User: The target is a DUF3168 domain-containing protein from Nitratireductor: MLDAAFELQKAVFGALAADVALTGALGGAKLYDLAPARTAYPYVMFGPASAHDWSTDTEEGSEHFFTVNVWSNGKGRREALQLMDRIDTVLKGSSLPVAGHQLVNLRREGSEIRFDEDLIAYHGLMRFRAVIEPV

The starting antibody Fv, numbered sequentially along each chain, is: VH: DVQLQESGPSLVKPSQTLSLTCSVTGDSIAKGSWSWIRKFPGNRLEYMGYVDYKGTTNYNPSLKSRISITRDTSKNQYYLDLNSVTTEDTATYYCANKQGNYWGQGTLVTVSA VL: DIVLTQSPATLSVTPGNSVSLSCRASQSVGRSLHWYQQKSHESPRLLIKYAEFLQSGIPSRFSGSGSGTDFTLSINSVETEDFGMYFCQQRKNGRTTFGGGTKLEIK

Predicted structure:
């Protein structure tokens, strides 16, 4: 049986990569687990993930937390906020085909945007929670 | 879009086997788990059992000696057989996926002499 | 088997008012408590999974809460299309059972 966390990441990547508005705003399919050195802004990078079993002896559901990171060197916050809003829209509206599993719920738990003075770029951090059950 | 539809006789005599078919369109039954549920007169729901993606079954213990749930992935159908029926088996029978997202329209089966 | 007791058996409400429906389990089901609506001549419709997760296409006036043995389905500002039967369901140990239902009817 494939790991639910792995299949979730593949489904999230697939949904974001398939969205024409998002990839157009990024200037291409600029979605990474680890962005290559010198990757041009803007881009999206997946952050750390964790999973927590809702173990009682009989519950098959699991809870997954993951982050999506937006990097933008626009003149202000607008580009980062627009990318974050589009990501939220795509993931909120998607049924996400998680192989061997069914998505019960996906919710954005929080977001923040900060200016990184070392990189001279805005960093948008989005935290998501997914609940998944096996088929 | 996944759709389920029950088919089979609406009248069955006591002591016979009740046999129903659920036809599934919009996705392959080989990748999911599929259930039968019935609703008695008086609005009581009873979960009868399911067959999972591996073909393994799980039955309500009260029915275990009489029930069989099978599938034919080449026809994208799964089936209910309930042996030795009595008038107490009169109900509306539903097929549904295990997770309860998709239901058939239901079919009334009356058990009467 | 785990017995789910729903109360009240019948709830009369004027559209626009809010209601809460109760489901109590004979033993803990953790979060494995799910809510269905069934209108006359229709199949059951899944509203909420795992006590609180509103399913796609279900209006936001529906919400669920609880864990263990005591669960609540709430409908904020009931609309005319909400009248019908409501059932809770548990799936602990793969031994799914349903509650006896609550009939929501117009006052």
């Amino acid at each position: 049986m494939l790991d639910a966390a792995f299949e979730l990441q593949k489904a999230v990547f697939g949904a974001l990569a398939a969205d024409v508005a998002l990839t157009g705003a990024l200037g291409g399919a600029k979605l990474y687990d680890l962005a290559p050195a010198r990757t041009a802004y803007p881009y999206v990078m997946f952050g750390p993930a964790s999973a927590h079993d809702w173990s009682t002896d009989t519950e098959e559901g699991s809870e997954h937390f993951f982050t999506v990171n937006v990097w933008s060197n626009g003149k202000g916050r607008r580009e980062a906020l627009q990318l974050m809003d589009r990501i939220d829209t795509v993931l909120k509206g998607s049924s996400l085909p998680v192989a061997g599993h069914q998505l019960v719920n996906l919710r954005r738990e929080g977001s923040e945007i900060r200016f990184d003075e070392d990189l001279i770029a805005y960093h948008g951090l989005m935290r998501f929670r997914a609940v998944i059950e096996p088929v | 879009d996944v759709q389920l539809q029950e088919s089979g006789p609406s009248l069955v005599k006591p002591s016979q086997t009740l046999s129903l078919t659920c036809s599934v369109t919009g996705d392959s039954i080989a990748k999911g788990s599929w259930s039968w549920i019935r609703k008695f007169p008086g609005n009581r729901l009873e979960y009868m059992g399911y067959v999972d993606y591996k073909g393994t079954t799980n039955y309500n213990p009260s029915l275990k000696s009489r029930i069989s749930i099978t599938r034919d992935t080449s026809k994208n159908q799964y089936y209910l057989d309930l042996n030795s029926v009595t008038t107490e088996d009169t109900a509306t029978y539903y097929c549904a996926n295990k997770q309860g997202n998709y239901w058939g329209q239901g079919t009334l089966v009356t058990v009467s002499a | 088997d785990i017995v789910l007791t729903q109360s009240p058996a019948t709830l009369s409400v004027t559209p626009g008012n809010s209601v809460s429906l109760s489901c109590r389990a004979s033993q803990s089901v953790g979060r494995s408590l799910h809510w269905y609506q069934q209108k006359s001549h229709e199949s059951p419709r899944l509203l909420i999974k795992y006590a609180e997760f509103l399913q796609s296409g279900i209006p936001s006036r529906f919400s669920g809460s609880g864990s263990g043995t005591d669960f609540t389905l709430s409908i904020n500002s009931v609309e005319t299309e909400d009248f019908g039967m409501y059932f809770c369901q548990q799936r602990k140990n793969g031994r799914t059972t349903f509650g006896g239902g609550t009939k929501l009817e117009i006052k």

Model: All structures and outcomes here are computed predictions, plausible but not confirmed by measurement.

User: The first candidate is light N93T, in CDR-L3, where the asparagine only grazes the target's Thr58. What happens?

Model: Predicted affinity increases, and this becomes the current lead. Threonine also just grazes Thr58, but the pose shifts. Heavy Lys98 gains a hydrogen bond to the Thr58 backbone, heavy Asn101 and Tyr102 engage the target's Gln102, and heavy Gln99 loosens its hold. Any benefit seems indirect.

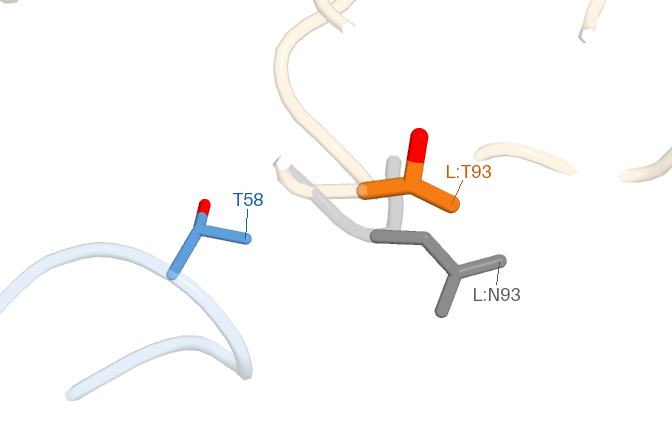
Light N93T beside the target's Thr58, with the old binder laid onto the new pose, the old side chain gray, the new one orange and target residues blue. The close-ups each come from a single predicted structure, whose polar contacts are dashed; the text counts only contacts that most of the models share.

User: Light Phe53, in CDR-L2, rests against the target's Trp54, Val104 and Asn105. What does F53H do?

Model: The modelled interaction gets much weaker, and no reliable pose emerges. Histidine keeps a ring, but a smaller, more polar one, which probably suits this largely hydrophobic patch poorly.

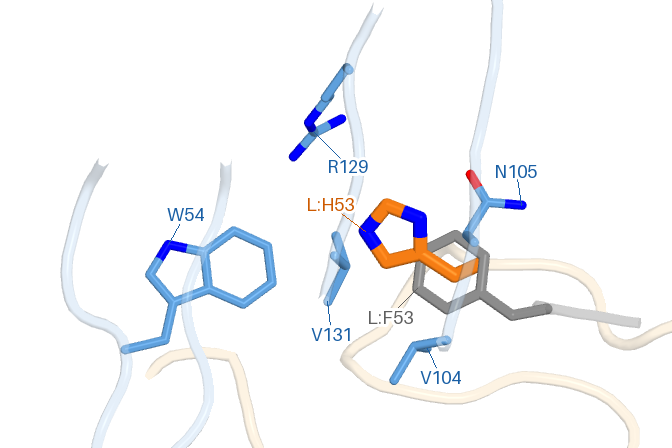
Light F53H with the target's Trp54, Val104, Asn105, Arg129 and Val131.

User: And light F53P, at that same patch?

Model: Predicted binding is weaker. Proline keeps the Trp54 contact but loses Val104 and Asn105, probably because its compact ring cannot span the patch. Light Arg31 gains hydrogen bonds to the target's backbone, which may cushion the loss.

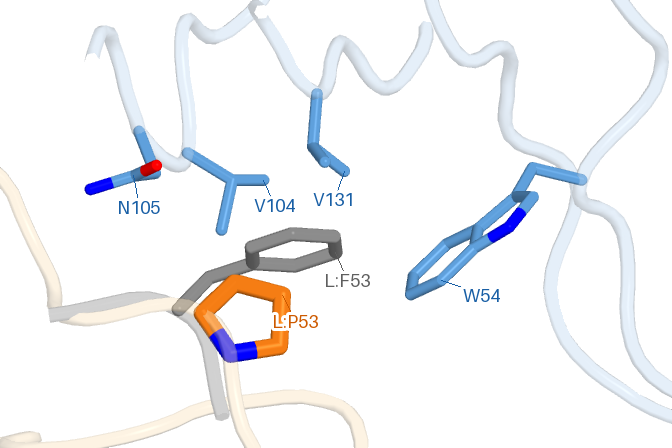
Light F53P near the target's Trp54, Val104, Asn105 and Val131, with the old binder laid onto the new pose.

User: Light Tyr50, also in CDR-L2, packs against the target's Trp54, Val104 and Glu133 and hydrogen-bonds to Glu59 and Glu133. How does Y50D fare?

Model: It is far inferior by the score, and the model cannot place the binder with confidence. Aspartate removes the aromatic surface and puts a negative charge near two glutamates, so lost packing and repulsion probably both contribute.

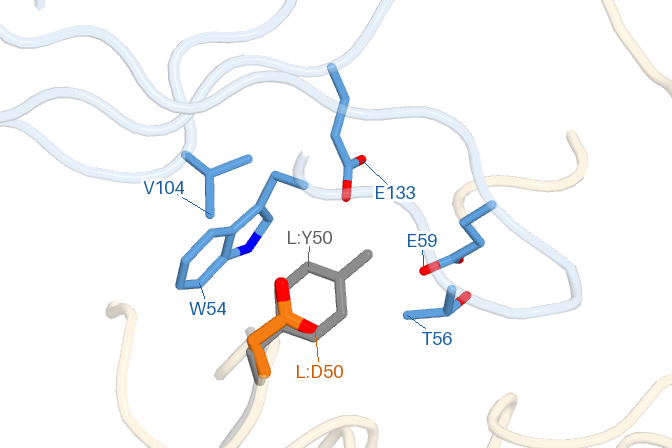
Light Y50D with the target's Trp54, Thr56, Glu59, Val104 and Glu133.

User: Heavy Gln99, in CDR-H3, lightly brushes the target's Glu59, Glu133, Pro134 and Val135. What about Q99A?

Model: Predicted affinity decreases. Alanine retains only a faint contact with Glu133. Glutamine's length and polar tip may be useful here even when its individual contacts are light.

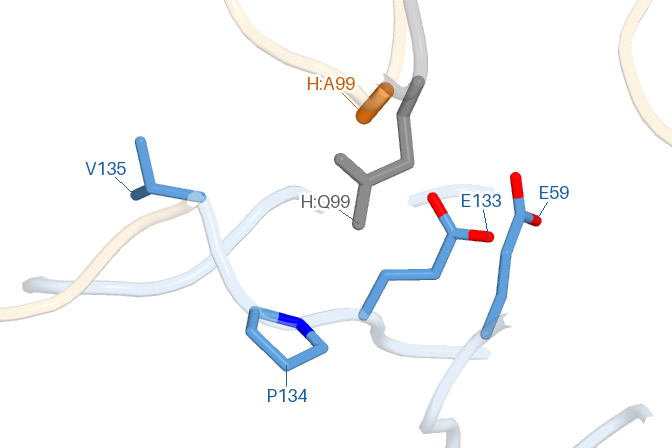
Heavy Q99A with the target's Glu59, Glu133, Pro134 and Val135.

User: Take heavy Y102K/light F53T. Heavy Tyr102, in CDR-H3, packs against and hydrogen-bonds to the target's Gln102, while light Phe53 covers the Trp54 patch.

Model: Together they make predicted binding much weaker. The pose shifts, the lysine finds no stable partner, and the threonine lies against Val131 instead of the phenylalanine's partners. Losing either ring could matter, and their effects cannot be separated.

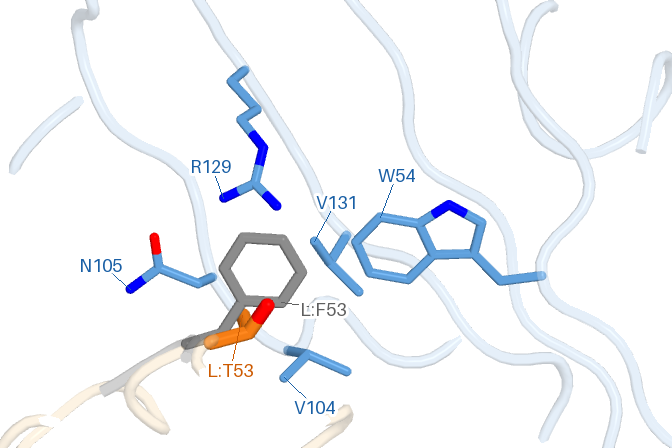
Light F53T near the target's Trp54, Val104, Asn105, Arg129 and Val131, with the old binder laid onto the new pose.

User: Light Ser32, in CDR-L1, makes only glancing contact with the target's Thr56. What comes of S32R?

Model: Predicted affinity decreases sharply, with no dependable pose. A positive charge might seem suited to this acidic target loop, but arginine is probably too bulky for the space.

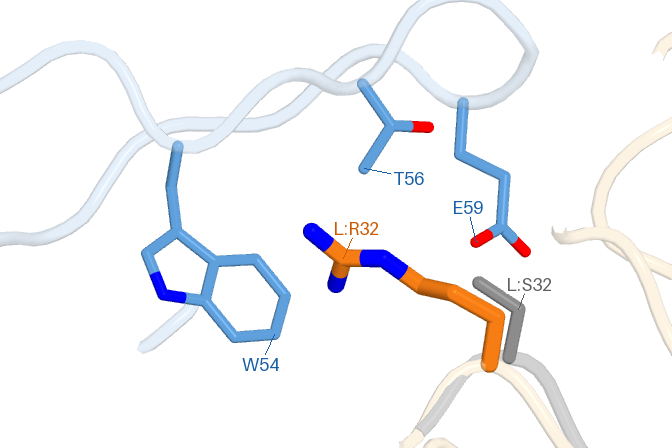
Light S32R with the target's Trp54, Thr56 and Glu59.

User: How about heavy Y102R/light Y50E? The heavy tyrosine holds the target's Gln102, and the light one bridges Trp54, Val104, Glu59 and Glu133.

Model: The modelled interaction gets far weaker, and the binder's placement is uncertain. Glutamate at light 50 plausibly meets the same repulsion as aspartate, though the heavy edit may also contribute.

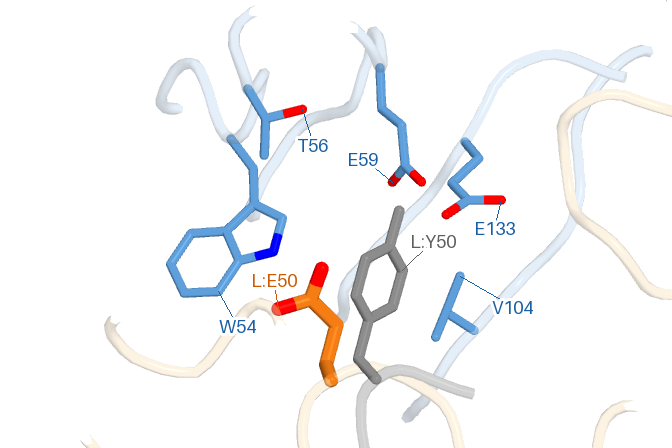
Light Y50E with the target's Trp54, Thr56, Glu59, Val104 and Glu133.

User: Consider light F53V/S56K, both in CDR-L2. Phe53 sits on the Trp54 patch, and Ser56 just reaches the target's Ser95.

Model: This candidate is far inferior by the score. In a shifted pose, valine contacts Trp54, Asn105 and Val131 but misses Val104, while lysine only skims Ser95. Heavy Asn101 and Tyr102 lose contacts with the target's Gln102. Valine may cover too little surface, although the lysine's share is unknown.

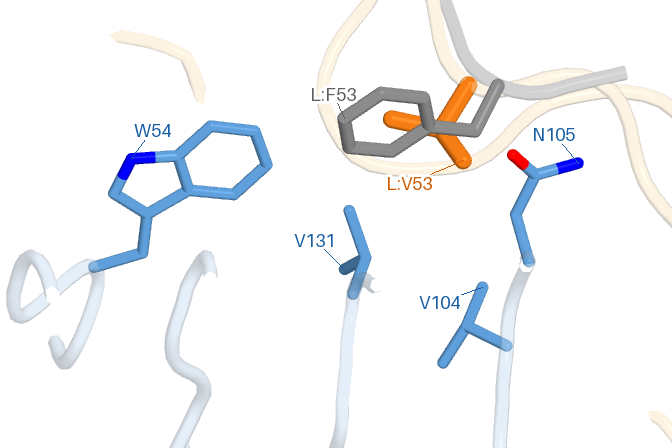
Light F53V near the target's Trp54, Val104, Asn105 and Val131, with the old binder laid onto the new pose.

User: Light Arg91, in CDR-L3, packs against and forms a salt bridge with the target's Glu59, and makes a backbone hydrogen bond with Thr58. What does R91Y give?

Model: Predicted binding is weaker. The pose moves, and tyrosine loses those contacts, only brushing Glu133. New heavy-chain hydrogen bonds to the target's Val135 backbone apparently do not compensate. This acidic site likely favors a positive charge.

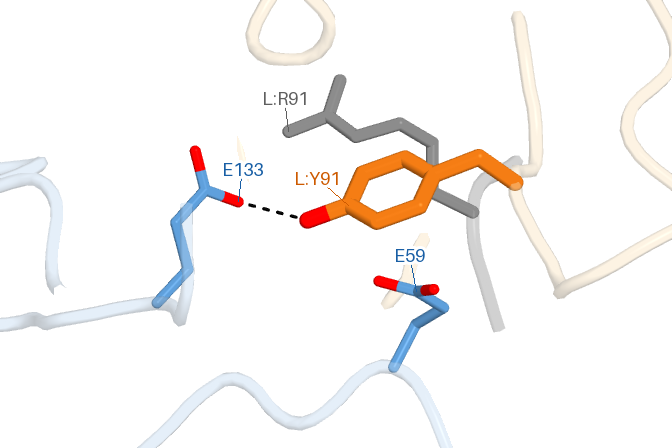
Light R91Y near the target's Glu59 and Glu133, with the old binder laid onto the new pose.

User: Heavy Asn101, in CDR-H3, leans on the target's Gln102, and light Phe53 on Trp54, Val104 and Asn105. What about heavy N101D/light F53Y?

Model: Predicted affinity decreases greatly, and no convincing pose is found. Aspartate adds negative charge against an acidic surface, while tyrosine brings a hydroxyl to a largely hydrophobic patch. Either could be responsible.

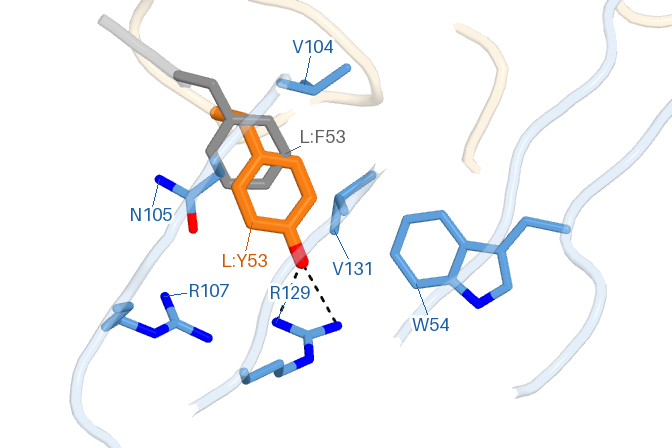
Light F53Y with the target's Trp54, Val104, Asn105, Arg107, Arg129 and Val131.

User: Back at light Ser32, which grazes the target's Thr56, what does S32G do?

Model: The modelled interaction gets stronger, making this the current lead, with light N93T retained. Glycine lightly contacts Thr56, Thr58 and Glu59. Heavy Tyr53 now packs against the target's Val135, and heavy Gln99 against Gln102 and Glu133, while heavy Asn101 and Tyr102 give up contacts with Gln102. Removing the side chain may let the loops fit closer, consistent with the arginine result.

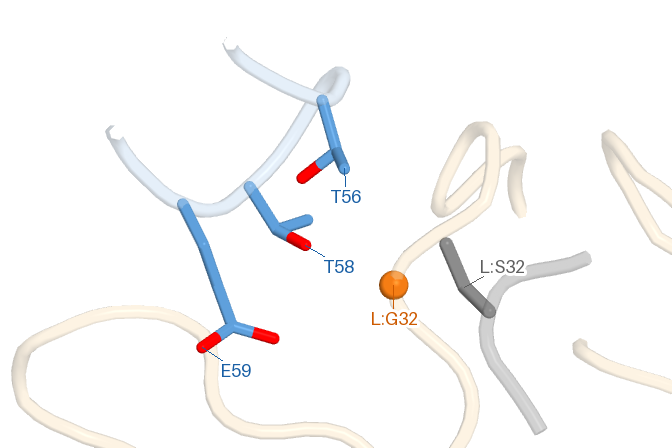
Light S32G with the target's Thr56, Thr58 and Glu59.

User: Heavy Tyr53, in CDR-H2, now rests on the target's Val135. Light Lys49, in the framework, packs against Val104 and forms a salt bridge with Glu133. How does heavy Y53I/light K49L compare?

Model: It is superior by the score, and both edits join the current lead. Isoleucine keeps the Val135 contact, and leucine keeps Val104 while giving up the salt bridge. Heavy Gln99 trades several contacts for hydrogen bonds to Glu133 and the Leu103 backbone, and heavy Ser33 bonds to the Val135 backbone. Aliphatic side chains plausibly suit the two valines, but neither edit can be credited alone.

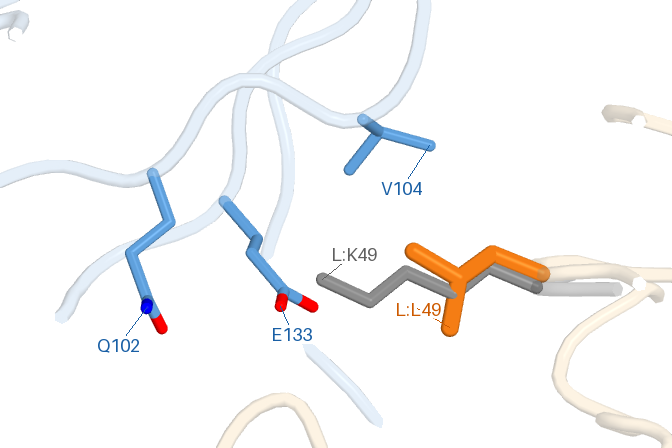
Light K49L with the target's Gln102, Val104 and Glu133.

User: Heavy Ser33, in CDR-H1, makes that hydrogen bond to the target's Val135 backbone. What about S33T?

Model: Predicted binding is essentially unchanged, so the current lead stays. Threonine only brushes Val135, while heavy Lys98 gains a hydrogen bond to the target's Pro134 backbone, perhaps offsetting the lost bond.

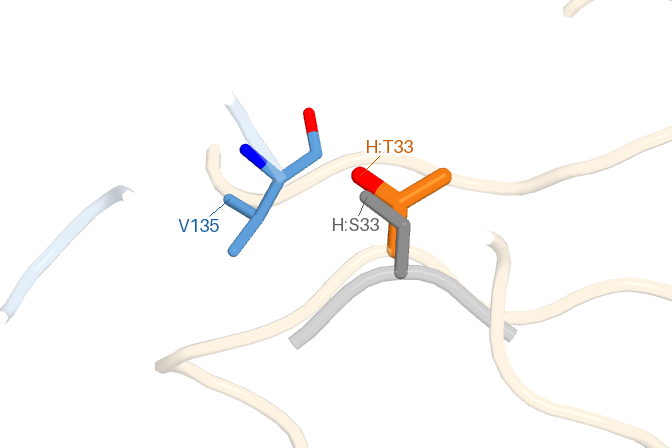
Heavy S33T beside the target's Val135.

User: Which design is best overall?

Model: The one carrying heavy Y53I and light S32G/K49L/N93T. Its predicted binding is much stronger than the starting design's, and its interface is modelled with confidence.

Its sequence is: VH: DVQLQESGPSLVKPSQTLSLTCSVTGDSIAKGSWSWIRKFPGNRLEYMGYVDIKGTTNYNPSLKSRISITRDTSKNQYYLDLNSVTTEDTATYYCANKQGNYWGQGTLVTVSA VL: DIVLTQSPATLSVTPGNSVSLSCRASQSVGRGLHWYQQKSHESPRLLILYAEFLQSGIPSRFSGSGSGTDFTLSINSVETEDFGMYFCQQRKTGRTTFGGGTKLEIK

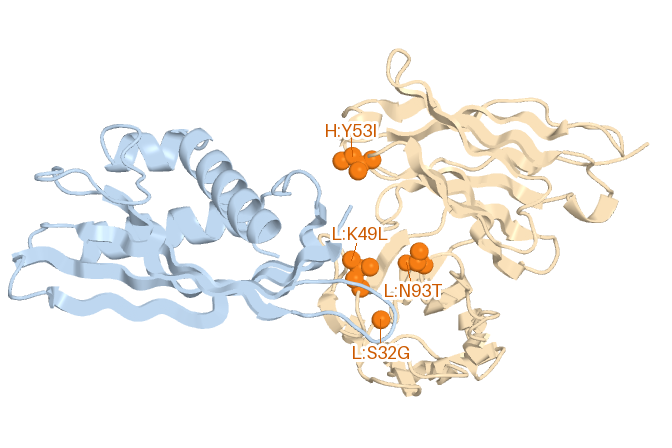
The whole final complex, with the target pale blue, the binder pale orange and side chains that differ from the start as orange spheres.

User: What does this target want from a binder?

Model: The predictions favor aromatic cover over the target's Trp54 and Val104. Light 53 does best as phenylalanine, and light 50 as tyrosine, which also hydrogen-bonds to Glu59 and Glu133. Those glutamates pair with arginine at light 91, while glutamine at heavy 99 reaches Gln102, Leu103 and Glu133.

Around this core, they favor glycine at light 32, threonine at light 93 and, tested only together, leucine at light 49 and isoleucine at heavy 53 against the target's valines. Heavy 33 accepts serine or threonine. They argue against negative charge at light 50, bulk at light 32, smaller or more polar residues at light 53, shortening heavy Gln99, and removing the positive charge at light 91.